The binder covers a patch of the MioC protein from Micrococcales made mostly of loops, bordered by helix and a little strand. It is an acidic surface with several aromatic side chains among the charges.

Target sequence: MKIIIVFGTETGESEFVAGDISDALGDRHEVVVENMKNVDIGSLDFNALYIVVCSTYGEGGMPSSAMPFYKALSKRRPNLSSLSYAMFGRGDSTYTETYSQGSEHIDRILSELGAVRYGEYGREDASDWDAPEDLAIEWAEELIEIVETGNEGVA

Starting binder, a 78-residue helical minibinder: SRRLRRKIFKVRYMPMELIRLGMGNHPEVKRLISQFEDVVEEAAKVPADDTKRNQELIDQLRGIFDQLKALLIAKLAQ

Predicted structure:
Amino acid sequence: MKIIIVFGTETGESEFVAGDISDALGDRHEVVVENMKNVDIGSLDFNALYIVVCSTYGEGGMPSSAMPFYKALSKRRPNLSSLSYAMFGRGDSTYTETYSQGSEHIDRILSELGAVRYGEYGREDASDWDAPEDLAIEWAEELIEIVETGNEGVA
Amino acid sequence: SRRLRRKIFKVRYMPMELIRLGMGNHPEVKRLISQFEDVVEEAAKVPADDTKRNQELIDQLRGIFDQLKALLIAKLAQ
């Protein structure tokens, strides 16, 4: 299938994570990686699965590279009922009230505009040194299995 | 190595948050940032297959991370 990974980052970690997912899926799928700041919401590919990799910045804010994407969606409010997406967010558990809220802003606007989220909402805790190194890759492989099994009509 | 690079990114988040919270001039934050920058500079010179040296740098990064995290937790408790 065609997969478009869009990342929103402040420190570069979400871009690195997007690259990890791309490398893991690229042998079996057509994978494109794009910075959210460069995404034209008028040209979204409704035949692709979008994987959103987005960090939380500060007390629940979204990273600067994600802001143009969010603002364009909020202002133009396109009908996204044909868009398929998945979410992988980075949070920081030291901010217990706003954990992962940056990526949750993206999830909320996409869902509000009709997009369908697949798989589990992936999350990595930036403040946890012992977090599994392959968390995002395992999450992505499980996501693809869910999407491909559903497309085969087995369940 | 890729593992070492991943840990570098994980540490880098902490000083950015501490600076955002107004601790950019805090002596311990400045010291830890300097230590972090030294590790990053050395990491760029270490071959990916030097597993012992990569692990030593990862262990140094963990020490820096733990100290930065303690400062962040203390700041947020104020």

All structures here are predicted, and the binding outcomes are computed from their interfaces rather than measured. Each mutant is compared with the parent sequence, meaning the best design so far. Mutations are always in the binder, which meets the target through helices 1 and 3.

The first mutant combines Arg6Asn and Lys10Glu in helix 1. Arg6 lies against target Phe16 and forms salt bridges with Asp20 and Glu124, while Lys10 hydrogen-bonds to the target backbone at Asp125 and Asp128 and touches Trp129. Think of this pair as a predicted downgrade to binding. The mutant cannot be placed reliably on the target. Trading positive charges for an amide and an acid probably suits this acidic surface poorly.

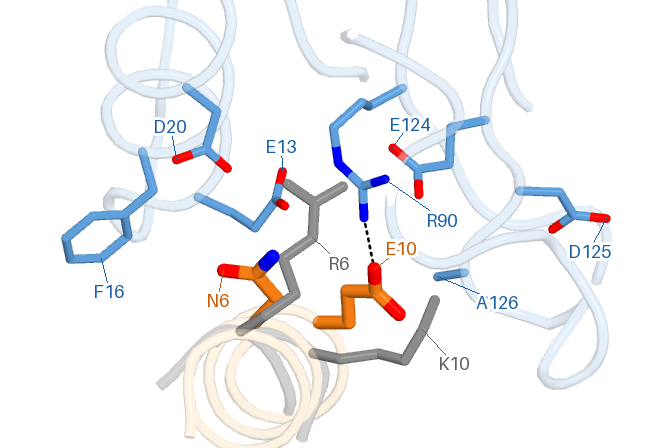
Lys10Glu and Arg6Asn near target Asp20, Glu124 and Asp125, with old side chains gray, new ones orange and target residues blue. Only one of the repeated predictions is pictured each time, with dashes for its possible hydrogen bonds; some don't hold up in repeat predictions, and the text doesn't count them.

Next come Leu21Glu in helix 1 and Phe65Met in helix 3. Leu21 only grazes target Tyr95, and Phe65 rests on Ser127 and Trp129. This mutant is predicted to bind more loosely. Glu21 gains a hydrogen bond to Tyr95 and Met65 keeps the same partners, but binder Lys10 loses its bond to Asp125 and Val11 leaves Trp129. Either the added acid or the missing ring could be responsible.

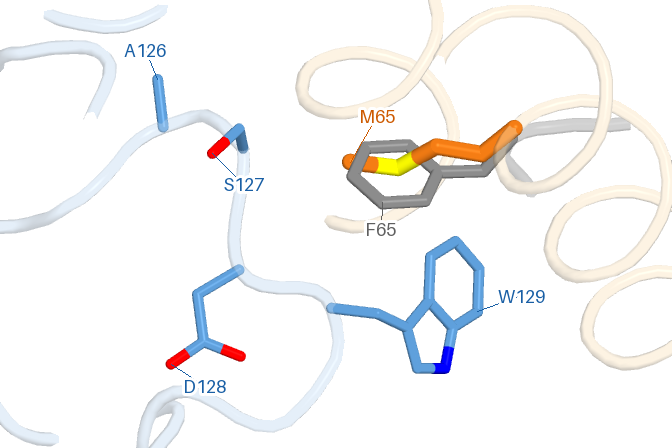
Phe65Met beside target Ser127 and Trp129.

Phe9Ile and Arg62Gln alter a helix 1 ring lying over target Gly12, Glu13 and Phe16, and a helix 3 arginine that touches Trp129 and pairs with Asp130. The computed verdict is an equivalent binder. Ile9 still covers Glu13 and Phe16, and Gln62 stays against Trp129, now with a hydrogen bond. The Asp130 salt bridge looks replaceable.

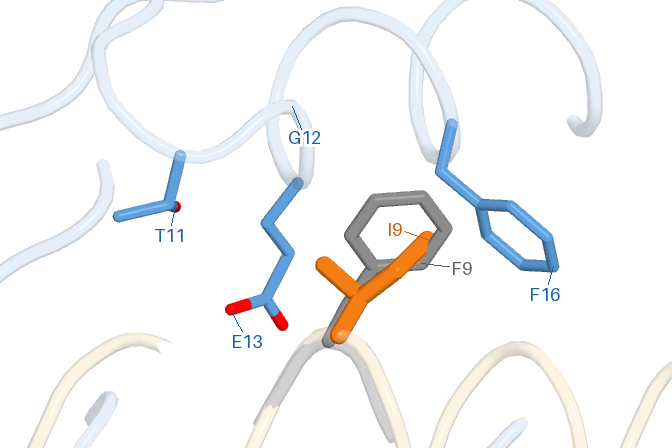
Phe9Ile beside target Gly12, Glu13 and Phe16.

Leu61Phe with Arg62Ile changes helix 3 neighbors that both touch target Trp129, with Arg62 also reaching Asp130. Predicted affinity is far lower than the parent's. No dependable bound arrangement emerges. A bulky ring next to a branched side chain may fit badly around the tryptophan, though their effects cannot be separated.

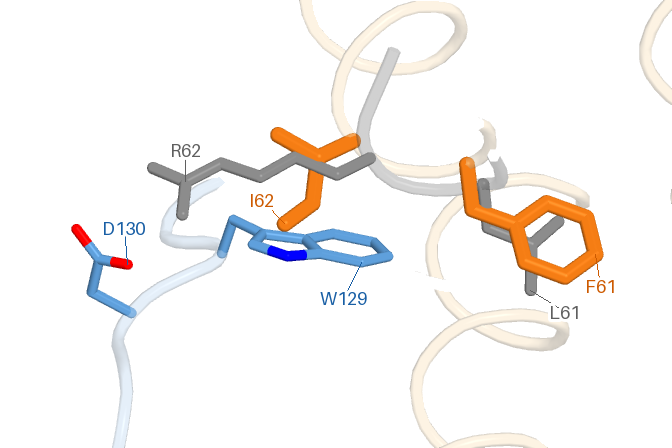
Arg62Ile and Leu61Phe near target Trp129 and Asp130.

In the Glu17Thr, Leu61Tyr mutant, the helix 1 glutamate being replaced hydrogen-bonds to target Tyr95 and the Gly58 backbone, and the leucine touches Trp129. In the prediction, these mutations hurt binding. Thr17 meets Tyr95 without either bond, and Tyr61 stays on Trp129. Binder Arg20 gains a salt bridge to target Glu10, but Lys10 loses Asp125 and Val11 loses Trp129. Extra bulk at 61 is again a plausible culprit.

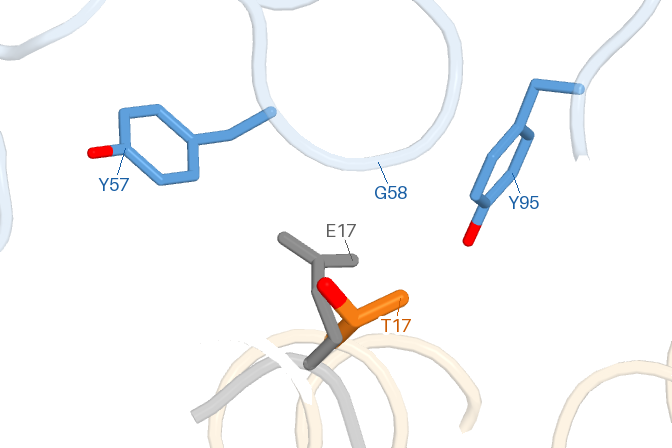
Glu17Thr near target Tyr57, Gly58 and Tyr95.

Lys10Leu and Arg62Met replace the lysine bonded to the target's Asp125 and Asp128 backbone and the arginine paired with Asp130. Both touch Trp129. Count this as a modelled step down in binding. The new side chains retain Trp129, and Leu10 adds Ala126, but their polar interactions are gone. Since the Asp130 bridge can be lost without harm, suspicion falls more on position 10, where leucine cannot donate side-chain hydrogen bonds.

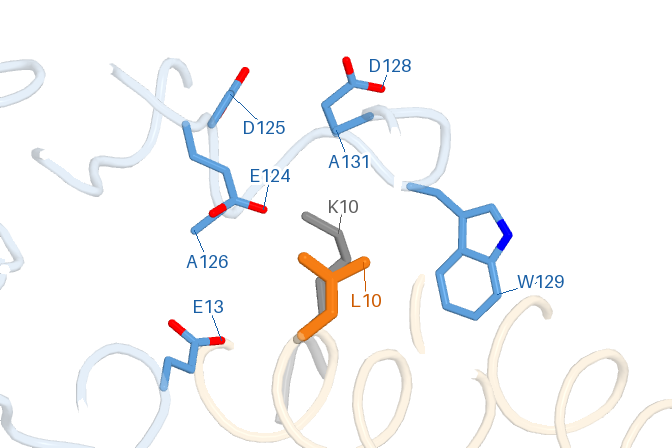
Lys10Leu beside target Asp125, Ala126, Asp128 and Trp129.

Phe9Val and Glu17Ser shrink the ring over target Gly12, Glu13 and Phe16 and the glutamate bonded to Gly58 and Tyr95. The mutant is expected to bind about as well as the parent. Val9 keeps the ring's partners, while Ser17 merely brushes Tyr95. A smaller hydrophobe seems sufficient at 9, and the Glu17 bonds appear dispensable, which points further toward Leu61Tyr in the Glu17Thr mutant.

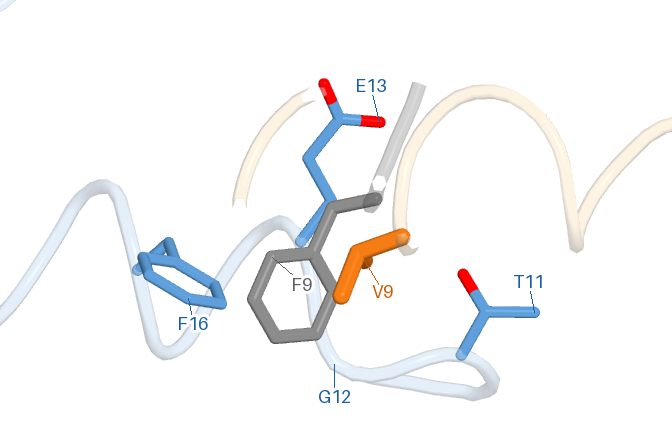
Phe9Val beside target Gly12, Glu13 and Phe16.

Now take Arg2Gln and Ile58Val. Arg2, at the start of helix 1, touches target Phe16 and forms salt bridges with Asp20 and Asp23, while Ile58 in helix 3 skims Trp129. The predicted verdict is a comparable binder. Gln2 hardly reaches Asp20, and Val58 remains marginal. Salt bridges at the rim may be worth little because water competes for the charges.

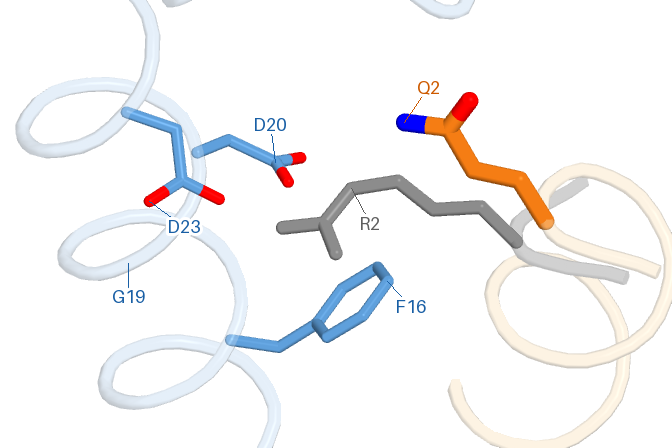
Arg2Gln near target Phe16, Asp20 and Asp23.

Arg6His and Asp66Phe replace the arginine spanning target Phe16, Asp20 and Glu124, and a helix 3 aspartate with no lasting target contact. Predicted affinity is higher, and this becomes the parent sequence. His6 hydrogen-bonds to Glu124 and touches Glu133, Phe66 settles against Trp129, and binder Arg2 gains a bond to the Glu133 backbone. Swapping an acid for a ring beside the tryptophan plausibly adds packing and relieves repulsion, though His6 may contribute too.

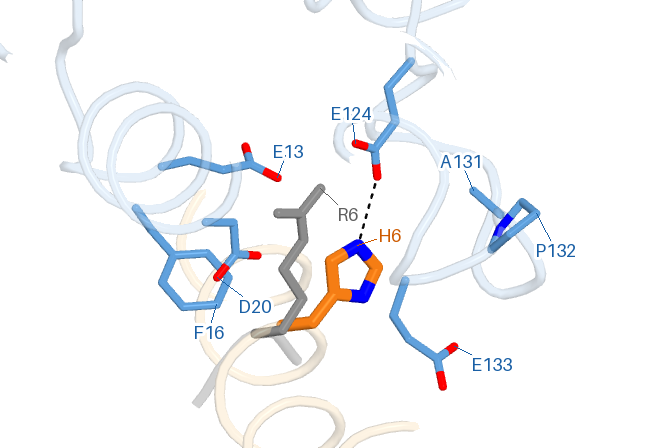
Arg6His among target Phe16, Asp20, Glu124 and Glu133.

Lys10Val comes with Ile58Thr. In this parent, Lys10 adds a salt bridge to target Glu124 to its backbone bonds, and Ile58 still skims Trp129. The mutations impair modelled binding. Val10 makes only glancing contacts, Thr58 stays peripheral, and binder His6 loses its Glu124 bond. The likely cause is the missing lysine, whose long chain delivers a positive charge to an acidic loop.

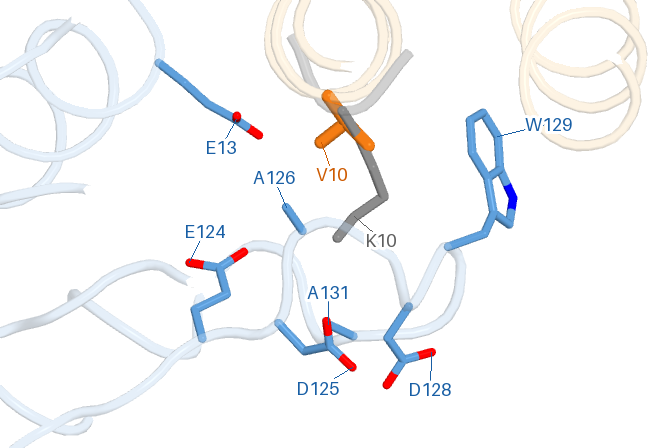
Lys10Val near target Glu124, Asp125, Asp128 and Trp129.

Lys7Phe and Lys69His remove lysines bonded to the target backbone: Lys7 in helix 1 at Trp129, which it also lies against, and Lys69 in helix 3 at Ser127. Think of them as neutral for predicted binding. Phe7 contacts Trp129 and Glu133, and His69 hydrogen-bonds to Thr94 and Ser127. These gains may offset bonds lost here and at binder Arg2, His6 and Lys10.

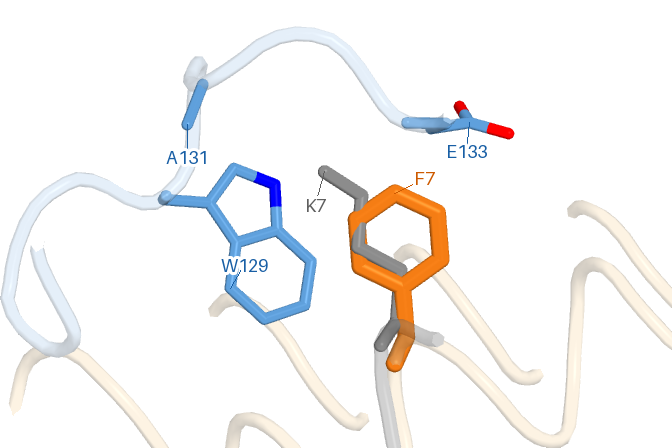
Lys7Phe beside target Trp129, Ala131 and Glu133.

Then there are Met16Phe and Ile33Thr. Met16 in helix 1 touches target Thr11, whereas Ile33 in helix 2 has no consistent target contact. The mutant is predicted to bind more tightly and takes over as the parent sequence. Binder Phe16 spans target Glu10, Thr11 and Tyr57, Tyr13 also reaches Tyr57, and Glu17 bonds to the Gly58 backbone. Thr33 stays off the interface, so broader coverage by the ring is the likelier explanation.

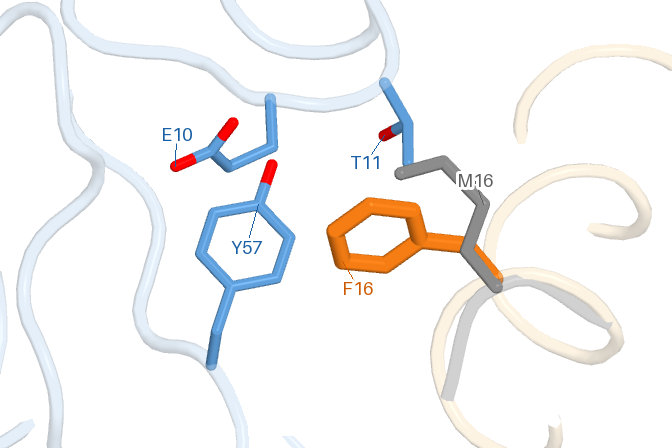
Met16Phe beside target Glu10, Thr11 and Tyr57.

His6Asn and Leu61Arg replace the histidine that bonds to target Glu124 and touches Phe16 and Glu133, and the leucine against Trp129. The computed verdict is a severely impaired binder. Its position on the target is uncertain, as with the earlier Asn6 mutant. Asparagine may be too short here, and arginine may disrupt the nonpolar packing at 61.

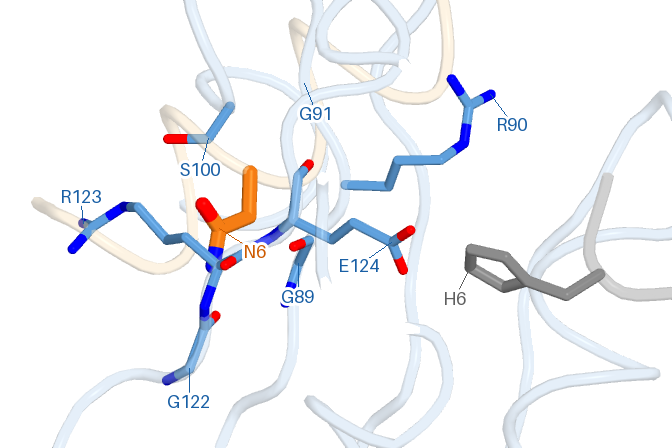
His6Asn, with the mutant laid onto the parent's pose, near target Arg90, Arg123 and Glu124.

Arg2Ile is paired with Leu61Ile. Arg2 now forms a salt bridge with target Asp20 and bonds to the Glu133 backbone, while Leu61 touches Trp129. Expected affinity is lower. Ile2 drops away from the target and Ile61 keeps Trp129, but binder His6 and Lys10 both lose their polar links to Glu124. Position 2 may prefer a polar residue, or 61 may need leucine's particular shape.

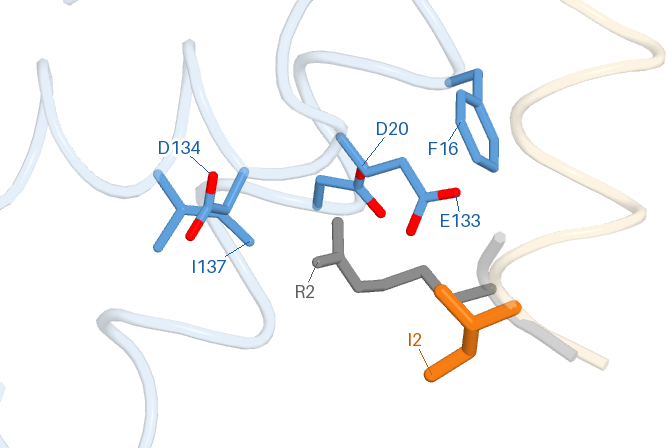
Arg2Ile near target Phe16, Asp20 and Glu133.

Arg3Lys and Phe9Lys change the helix 1 arginine paired with target Glu133 and the ring over Gly12, Glu13 and Phe16. They hurt predicted binding badly. Lys3 touches Glu133 without the salt bridge. Lys9 keeps target Phe16 and pairs with Asp20, but binder Arg2 loses that bridge, and Arg5 and His6 leave target Phe16. Given that isoleucine and valine are tolerated, position 9 probably needs to be nonpolar.

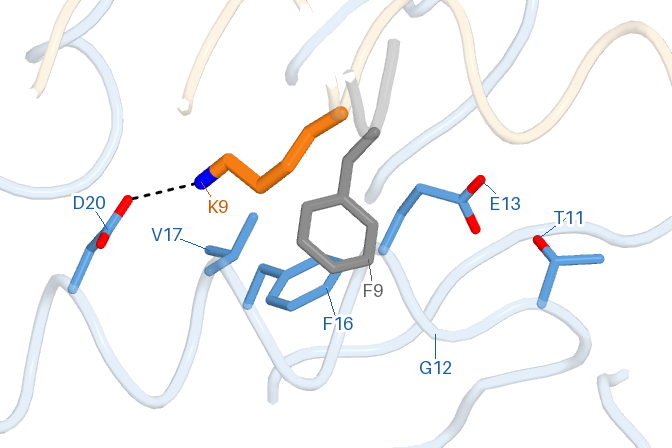
Phe9Lys near target Gly12, Glu13, Phe16 and Asp20.

Phe16Leu and Phe65Trp alter the binder rings that cover target Glu10, Thr11 and Tyr57, and Ser127 and Trp129, respectively. Think of this as a downgrade in computed binding. Leu16 reaches only Thr11. Trp65 keeps its predecessor's partners and bonds to the Ala126 backbone, but binder Phe66 loses Trp129 and Glu17 loses Gly58. Reduced coverage at 16 and crowding at 65 could both matter.

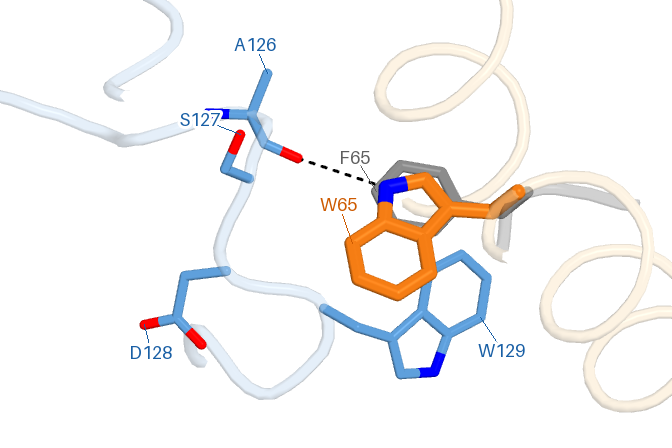
Phe65Trp beside target Ala126, Ser127 and Trp129.

Met14Asn and Pro15Val sit midway along helix 1, where Met14 touches target Ser127 and Pro15 makes no sustained target contact. This mutant is predicted to bind more tightly and is kept. Neither new residue holds a contact, so direct interactions don't explain the gain. Elsewhere, binder Arg5 gains a salt bridge with Asp20 and Lys69 one with Asp92. Removing proline may let the helix sit better, since it restores a backbone hydrogen-bond donor.

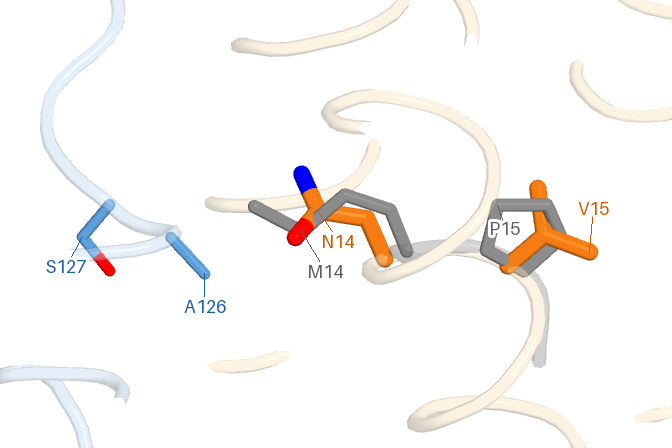
Met14Asn and Pro15Val near target Ala126 and Ser127.

That last mutant is the best overall, carrying Arg6His, Met14Asn, Pro15Val, Met16Phe, Ile33Thr and Asp66Phe. It is predicted to bind far better than the starting design, with a confidently modelled interface.

Final sequence: SRRLRHKIFKVRYNVFELIRLGMGNHPEVKRLTSQFEDVVEEAAKVPADDTKRNQELIDQLRGIFFQLKALLIAKLAQ

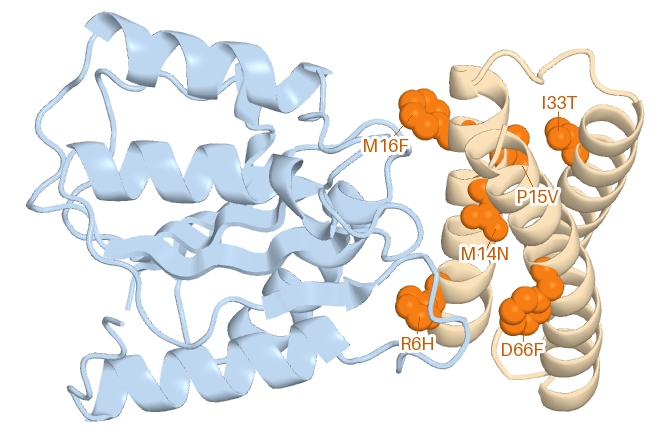
The final complex, with the target pale blue, the binder pale orange and side chains that differ from the start as orange spheres.

Because the mutations come in pairs, advice on any one position is an inference. The predictions favor lysine at binder position 10, reaching target Glu124 and the Asp125 and Asp128 backbone, with histidine at 6 also bonding to Glu124. They favor a nonpolar residue at 9 over target Phe16, and phenylalanine at 16 against target Thr11 and Tyr57. Around target Trp129, they favor phenylalanines at 65 and 66, with leucine retained at 61. Binder Tyr13, never varied, holds target Asp92, while positions 2, 7, 17, 62 and 69 accept at least some substitutions.

The predictions argue against acidic or aliphatic residues at 10, asparagine at 6, lysine at 9, resizing Phe65 or replacing Leu61, and perhaps proline at 15. On this acidic target, they favor well-placed positive charge alongside close nonpolar packing, and a new salt bridge or hydrogen bond is no guarantee of improvement.